Designing a nanobody against a UPF0102 protein

How can one binder satisfy a helix, a strand and a loop when greasy and polar groups lie side by side? That is the problem posed by this site on CG439_1401, a UPF0102 protein from Methylococcales. Covering its leucines and isoleucines releases water, but any charge, amide or backbone group buried along with them needs a new partner.

The target sequence is: MLFSTLKTKAAHLLRGESAEQQAHEFLLKKGLKPIARNFRCKQGELDLIMTDKQTLVIVEVRFRQTDKYGSAAESVTRSKQLRIIAATQVYLSTQKLNTPIRFDVVALSGNGKVDWIQNAF

The starting nanobody is: QVQLQESGGGLVQAGGSLRLSCAASGYTSNINYMGWYRQAPGKEREFVAAIKRDGSTLYADSVKGRFTISRDNAKNTVYLQMNSLKPEDTAVYYCAAIRKGGVAYLYWGQGTQVTVSS

Folding the sequences together gives this model.
């Protein structure tokens, strides 16, 4: 049990398993449903697009090797927020969706800590 | 509900200027974001410029230095000053807004035509 747990943590670190994949799996366990990943347009990329009941959830995934640099949620700059919003509007224009929207941040630390900030911006 | 009404479009010669306006009406509290998008025939809608209530702005690379976005928060109105217009700026320009009072709601205007002739 302990050796298996340590091996699993080491495998994440050694393989560099993507923060996006880890965030996706975390949110699935929280009951969110997947819609799309890595939507790209001229203004930027939407990491995860999911639903939480009737709400479309746009998730920005952040990774830091340590949590010593403060909250990863606070590192989403005003410029990045605008790029995410702009990309979301482009995405929605192609889907003809008229749903409430939420912008979340999932921040992962190198030690496996997950911070989920709903309605981050 | 929020209604967005664009105005100021028209025909202009290359090198000229236009000023677009978009007024929001209805439930206009908490409009955090306003912006401009454009769509040429047969192309996808593309981002032009955006401004948040706090004054922060973002521009598409193709319009930087030529277009200036501004807003009047008291009137819930956004403006797009378009200078040094080029034929490739020809499109229908759409106003967009996000109202956030918890979750966010997205609104589009009906669009205004801008035509730039050589």
């Amino acid at each position: 049990m302990l050796f298996s747990t340590l091996k699993t943590k080491a495998a994440h670190l050694l393989r560099g398993e993507s923060a996006e994949q880890q965030a996706h799996e975390f949110l699935l366990k929280k009951g969110l449903k997947p819609i799309a990943r890595n939507f790209r347009c001229k203004q930027g990329e939407l990491d995860l697009i999911m639903t939480d009941k009737q709400t479309l959830v746009i998730v920005e995934v952040r990774f830091r090797q340590t949590d010593k640099y403060g909250s990863a949620a606070e590192s989403v700059t005003r410029s990045k927020q605008l790029r995410i919003i702009a990309a979301t509007q482009v995405y929605l224009s192609t889907q003809k969706l008229n749903t409430p929207i939420r912008f979340d941040v999932v921040a992962l630390s190198g030690n496996g800590k997950v911070d989920w900030i709903q309605n981050a911006f | 509900q929020v209604q967005l009404q664009e105005s100021g479009g028209g025909l202009v010669q290359a090198g000229g200027s236009l000023r677009l306006s978009c007024a929001a009406s209805g439930y206009t509290s908490n409009i955090n974001y306003m912006g401009w998008y454009r769509q040429a025939p047969g192309k996808e809608r593309e981002f032009v410029a955006a401004i948040k209530r706090d004054g922060s702005t973002l521009y598409a690379d193709s319009v930087k230095g030529r277009f200036t976005i501004s807003r009047d928060n008291a009137k819930n109105t956004v403006y797009l000053q378009m200078n040094s217009l080029k034929p490739e700026d020809t499109a229908v320009y759409y106003c967009a807004a996000i109202r956030k009072g918890g979750v966010a709601y997205l609104y589009w205007g009906q669009g205004t035509q801008v035509t730039v002739s050589s």

All structures and binding effects here are predicted by computation, and none has been measured. Numbering runs sequentially along each chain, without an antibody scheme. Every mutation is in the nanobody, whose binding loops are CDR1, CDR2 and CDR3. Each mutant is built on and compared with the current lead, initially the starting design.

What does p.Tyr33Phe/p.Lys100Ile/p.Tyr105Asn/p.Leu106Val do? In CDR1, Tyr33 touches the target's Leu82 and Ile85 and hydrogen-bonds to its Gln89. In CDR3, Lys100 bonds to the backbone of target Phe121, Tyr105 rests on target Pro100, and Leu106 meets target Gln89 and Leu92. The result is a large predicted loss. No reliable pose emerges, and the blame cannot be assigned to any one mutation.

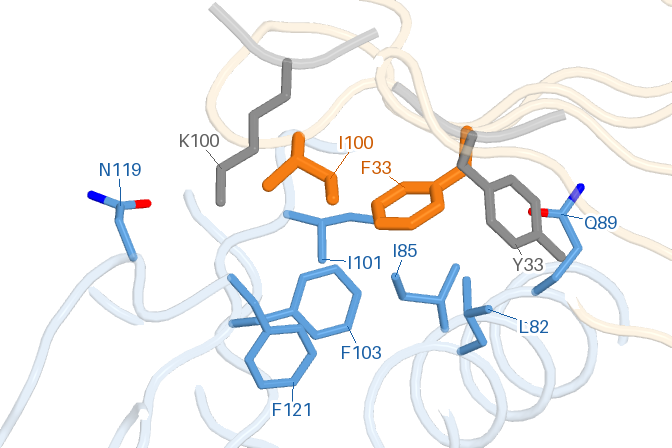
The p.Tyr33Phe/p.Lys100Ile mutations near target Ile85, Gln89 and Phe121, with old side chains gray, new ones orange and target residues blue. The close-ups each come from a single predicted structure, whose polar contacts are dashed; the description keeps to bonds found in a majority of the models.

How does p.Asp54Asn fare, given that Asp54 in CDR2 forms a salt bridge with target Arg78? Computed binding goes down sharply, leaving the nanobody's placement uncertain. Asparagine is nearly the same size but neutral, which suggests that the charge matters.

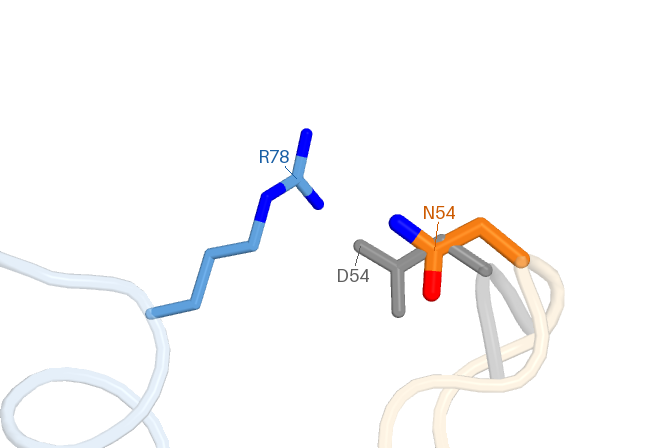
The p.Asp54Asn mutation beside target Arg78.

What about p.Ala104Trp in CDR3, where alanine touches target Ile101 and pairs with it backbone to backbone? This mutant is far less likely to bind, by the model. Its pose is unresolved, but the bulky indole may keep the two backbones apart.

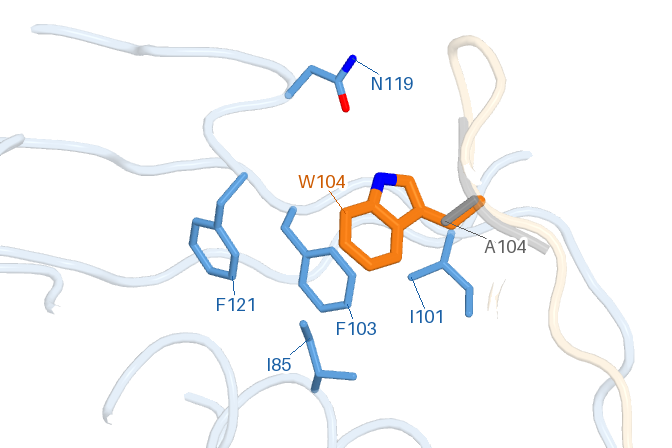
The p.Ala104Trp mutation near target Ile101, Phe103 and Phe121.

Next door, Val103 lies against target Pro100, so what follows from p.Val103Gln? It is predicted to diminish binding greatly, with no dependable geometry. A long, flexible amide probably covers the proline ring less well than a compact, branched side chain.

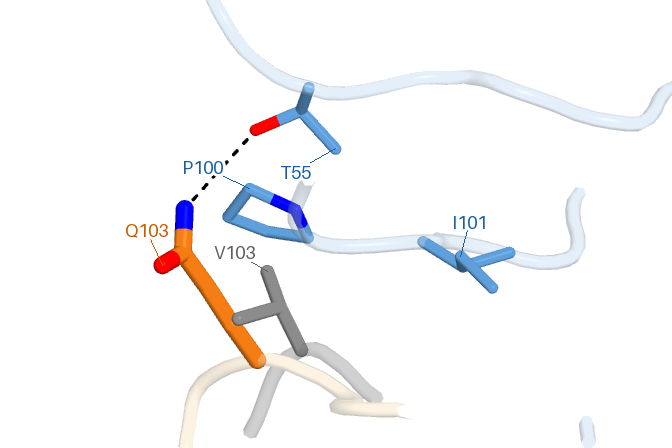
The p.Val103Gln mutation with target Thr55, Pro100 and Ile101.

The nanobody's Tyr105 leans on that same proline, so how does p.Tyr105Leu do? The predicted loss is large, and the model settles on no clear pose. Leucine is still hydrophobic, so the missing ingredient may be the flat aromatic face, a common partner for proline.

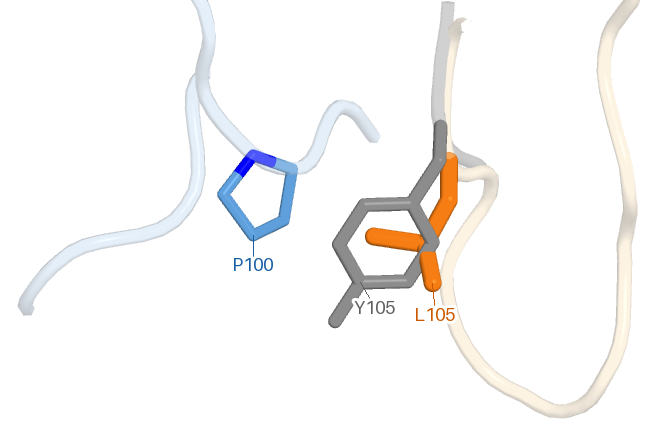
The p.Tyr105Leu mutation beside target Pro100.

What happens with p.Asp54Glu/p.Tyr59Ser/p.Val103Gln/p.Ala104Arg? Asp54, Val103 and Ala104 engage the target's Arg78, Pro100 and Ile101 respectively, while Tyr59 in CDR2 has no lasting contact. Computed binding goes down. The new contacts cannot be trusted, although the set does include the glutamine that was unfavorable alone.

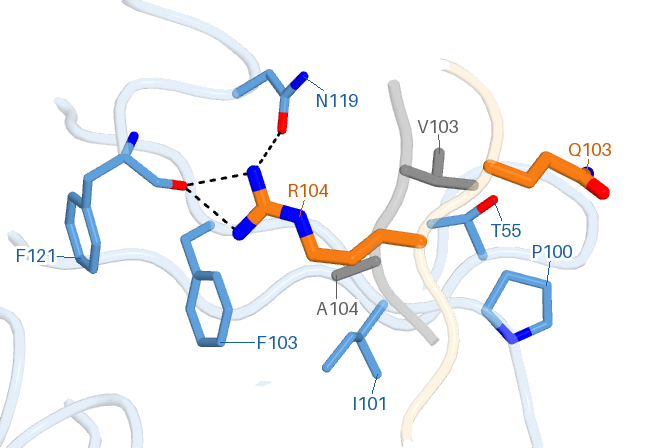
The p.Val103Gln/p.Ala104Arg mutations near target Pro100, Ile101 and Phe103.

How does the model treat p.Tyr105Ser, which swaps the ring on target Pro100 for a small polar group? It finds binding much less likely and cannot place the nanobody with confidence. As with leucine, losing the ring is a plausible cause.

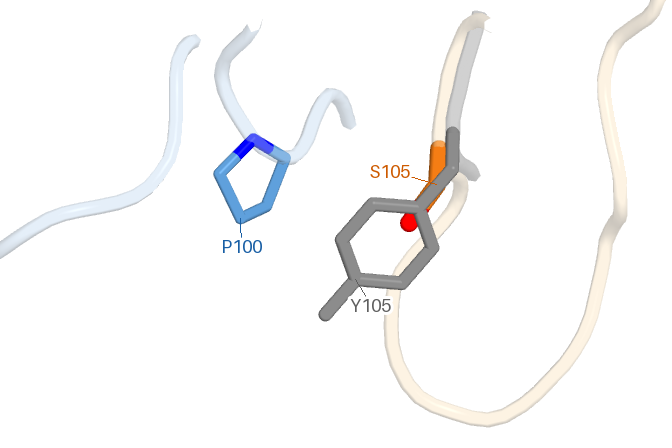
The p.Tyr105Ser mutation beside target Pro100.

What comes of p.Asp54Asn/p.Lys100Asp/p.Val103Ser/p.Tyr105Leu, which replaces residues touching the target's Arg78, Phe121 and Pro100? A large predicted loss follows, without a convincing complex. The changes at positions 54 and 105 were each costly alone, so this says little about the other two.

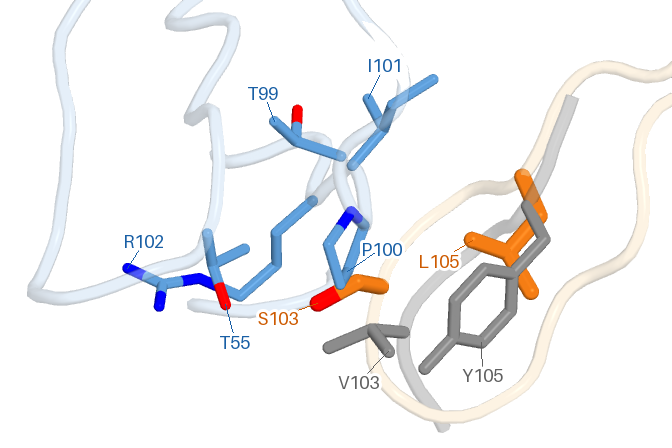
The p.Val103Ser/p.Tyr105Leu mutations, laid onto the earlier design's pose, near target Thr55, Pro100 and Ile101.

In CDR2, Leu58 sits against Leu82 and Arg83 of the target helix. What is the effect of p.Leu58Gln? Computed binding falls steeply, and the pose becomes doubtful. An amide is presumably a poor substitute for hydrocarbon beside the target's leucine.

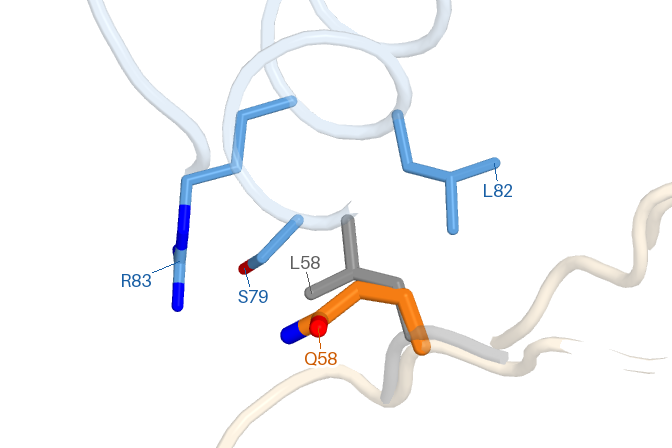
The p.Leu58Gln mutation, overlaid on the earlier design's pose, with target Ser79, Leu82 and Arg83.

Ile98 in CDR3 only grazes target Ile85 and Gln89, so what does its isomer do in p.Ile98Leu? It brings a predicted gain and becomes the current lead. Leu98 reaches target Phe103, and the nanobody's Lys100 picks up a hydrogen bond to target Asn119. Moving the branch point outward seems to improve the fit without adding bulk.

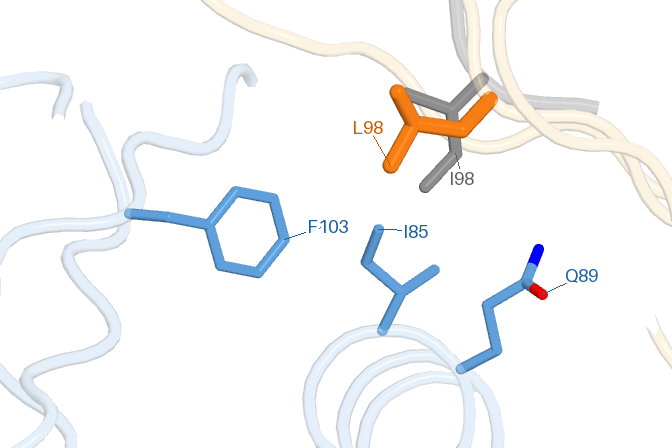
The p.Ile98Leu mutation with target Ile85, Gln89 and Phe103.

What about p.Ser56Asp, at a CDR2 serine that brushes target Arg78 and Leu82? Predicted binding is about the same, so serine stays. The aspartate forms a salt bridge with that arginine, which may add little because the nanobody's Asp54 already supplies a countercharge.

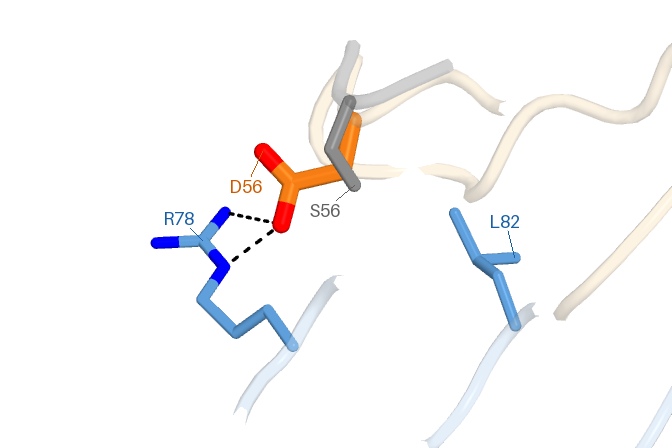
The p.Ser56Asp mutation near target Arg78 and Leu82.

How does p.Leu106Phe fare, where leucine covers target Gln89 and Leu92? Computed binding goes up, and the mutation is kept. Phe106 holds those contacts and extends to the target's Ile85, Thr88 and Ile101. Spanning helix and strand apparently outweighs the loss of the hydrogen bond from Lys100 to target Asn119.

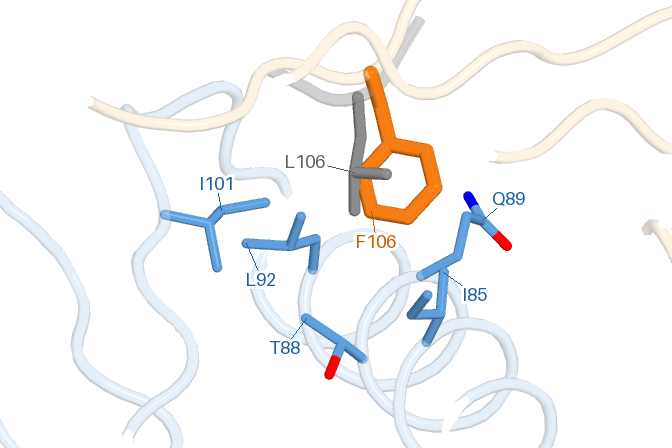
The p.Leu106Phe mutation among target Ile85, Thr88, Gln89, Leu92 and Ile101.

Lys52 in CDR2 hydrogen-bonds to target Gln81 and touches target Leu82. What does p.Lys52Leu change? It is predicted to boost binding and joins the current lead. Leu52 nestles against target Arg78 and Leu82, while the backbone of nanobody Gly101 gains a hydrogen bond to target Asn119. Removing a positive charge near the arginine may help, as may the greasier surface.

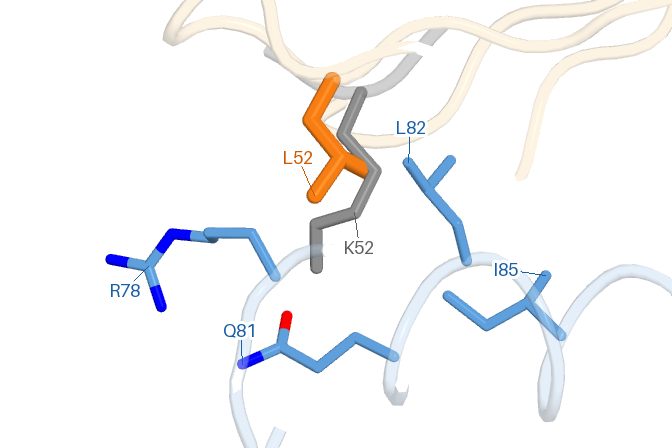
The p.Lys52Leu mutation with target Arg78, Gln81 and Leu82.

What is the result of p.Asn32Thr/p.Ser56Thr/p.Ala104Ser/p.Tyr105His? Asn32 in CDR1 skims target Gln81, Ser56 skims target Arg78 and Leu82, and Ala104 and Tyr105 meet the target's Ile101 and Pro100. The mutant is more likely to bind, by the model, and all four mutations carry forward. Thr32 makes no consistent contact, Thr56 rests on the arginine, Ser104 keeps the backbone pairing, and His105 still offers the proline a ring. Elsewhere, the nanobody's Tyr33 and Tyr37 regain hydrogen bonds to target Gln89, Tyr33 reaches target Ala86, and Leu98 leaves target Phe103. No single mutation can claim the credit.

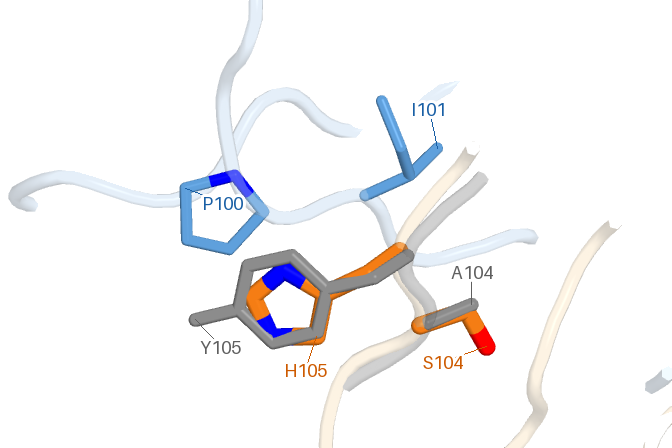
The p.Ala104Ser/p.Tyr105His mutations beside target Pro100 and Ile101.

With Val103 now touching target Thr55 and Pro100, what does p.Val103Thr do? Computed binding holds roughly steady, and valine remains. Threonine makes the same contacts, suggesting that a short, branched shape matters more here than being wholly nonpolar.

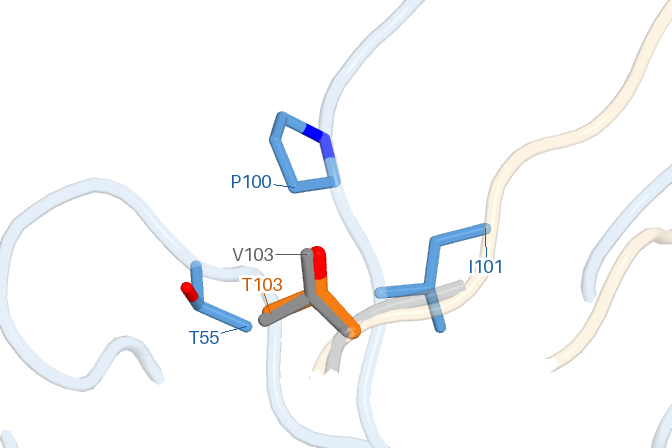
The p.Val103Thr mutation with target Thr55, Pro100 and Ile101.

How about p.Leu52Trp/p.Lys100Asn/p.Ser104Ile/p.His105Tyr? Leu52 lies on target Arg78 and Leu82, Lys100 hydrogen-bonds to target Asn119 and Phe121, and Ser104 and His105 engage target Ile101 and Pro100. The model predicts a large loss. Trp52 adds contact with target Ile85, Ile104 presses on target Ile101 and Phe103, and Tyr105 stays on the proline. However, Asn100 scarcely reaches target Phe121, and the nanobody's Tyr33, Asp54 and Gly101 also give up contacts. Losing the lysine's hydrogen bonds may be responsible, though crowding by the larger residues could contribute.

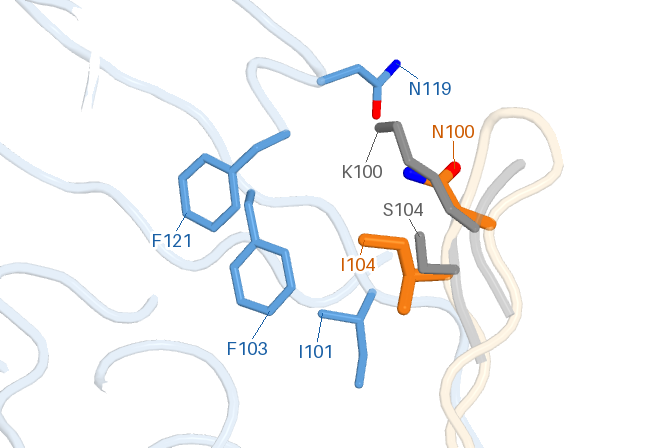
The p.Lys100Asn/p.Ser104Ile mutations near target Ile101, Phe103, Asn119 and Phe121.

Gly102 in CDR3 makes only glancing contact with target Arg102 and Asn119, so what follows from p.Gly102Leu? The prediction hardly moves, and glycine is retained. Leucine merely brushes the same asparagine, apparently finding little surface to cover.

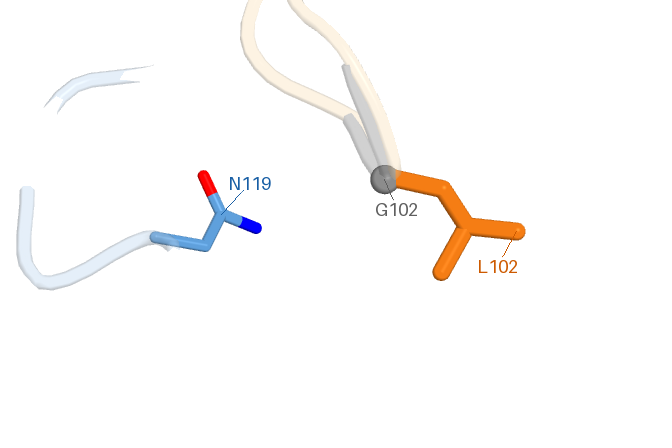
The p.Gly102Leu mutation near target Asn119.

What does a hydroxyl do in p.Phe106Tyr, on the ring touching the target's Ile85, Thr88, Gln89, Leu92 and Ile101? Modelled binding is essentially unchanged, so phenylalanine stays. Tyrosine keeps those contacts, reaches target Phe103 and hydrogen-bonds to the backbone of target Ile85. That bond may only repay the cost of stripping water from the hydroxyl.

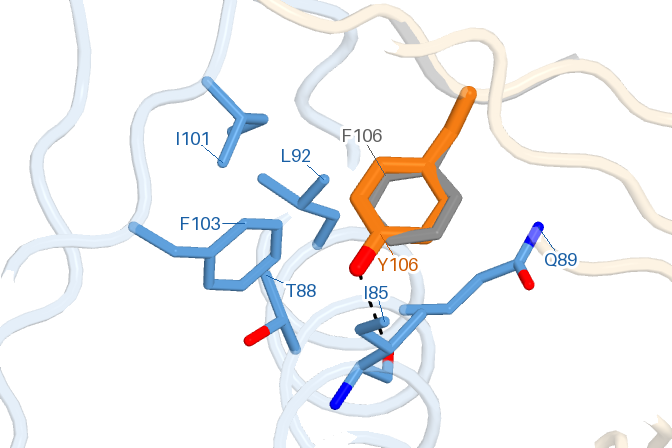
The p.Phe106Tyr mutation among target Ile85, Gln89, Ile101 and Phe103.

What happens with p.Thr57Asp, at a CDR2 residue in faint contact with target Leu82? There is no clear predicted gain or loss, and the current lead stands. Aspartate's contact is just as faint, so this position probably contributes little.

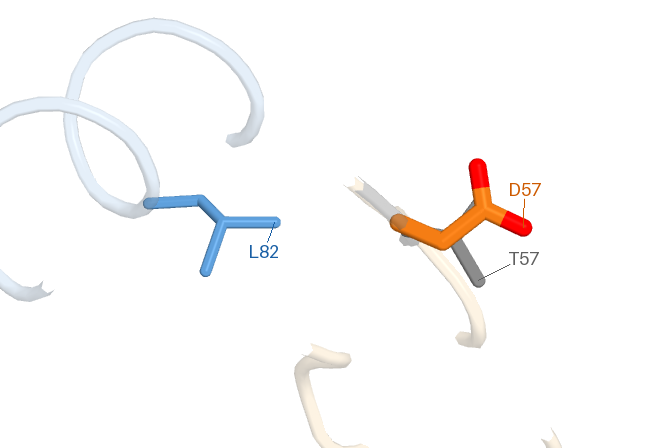
The p.Thr57Asp mutation near target Leu82.

The best design overall carries p.Asn32Thr/p.Lys52Leu/p.Ser56Thr/p.Ile98Leu/p.Ala104Ser/p.Tyr105His/p.Leu106Phe. It shows a large predicted gain over the start, and its interface is modelled with confidence.

Its sequence is: QVQLQESGGGLVQAGGSLRLSCAASGYTSNITYMGWYRQAPGKEREFVAAILRDGTTLYADSVKGRFTISRDNAKNTVYLQMNSLKPEDTAVYYCAALRKGGVSHFYWGQGTQVTVSS

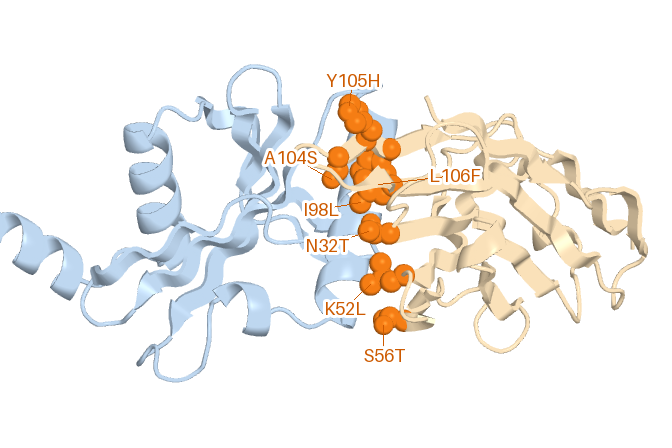
The whole final complex, with the target pale blue, the nanobody pale orange and side chains that differ from the start as orange spheres.

So what does this target want from a binder? Along its helix, the predictions favor well-fitted hydrophobic cover: leucines at nanobody positions 52 and 58 around target Leu82, another at 98 against target Ile85, and an aromatic ring at 106 reaching across to target Ile101. Polar groups frame that patch, with Asp54 pairing with target Arg78, and Tyr33 and Tyr37 bonding to target Gln89. The framework's Phe47 and Trp108 add packing, though neither was varied.

Along the target's strand and neighboring loops, the predictions favor a compact, branched residue at nanobody position 103 and an aromatic ring at 105, both on target Pro100. Between them, a small residue at 104 suits the backbone pairing. Lys100 appears worth keeping for its bonds to target Asn119 and Phe121, although it was never changed alone.

The model argues against neutralizing position 54, putting glutamine at 58 or 103, placing tryptophan at 104, or removing the ring at 105. It also gives little reward for an extra salt bridge from 56 or an extra hydrogen bond from 106, so a new contact does not guarantee a predicted gain.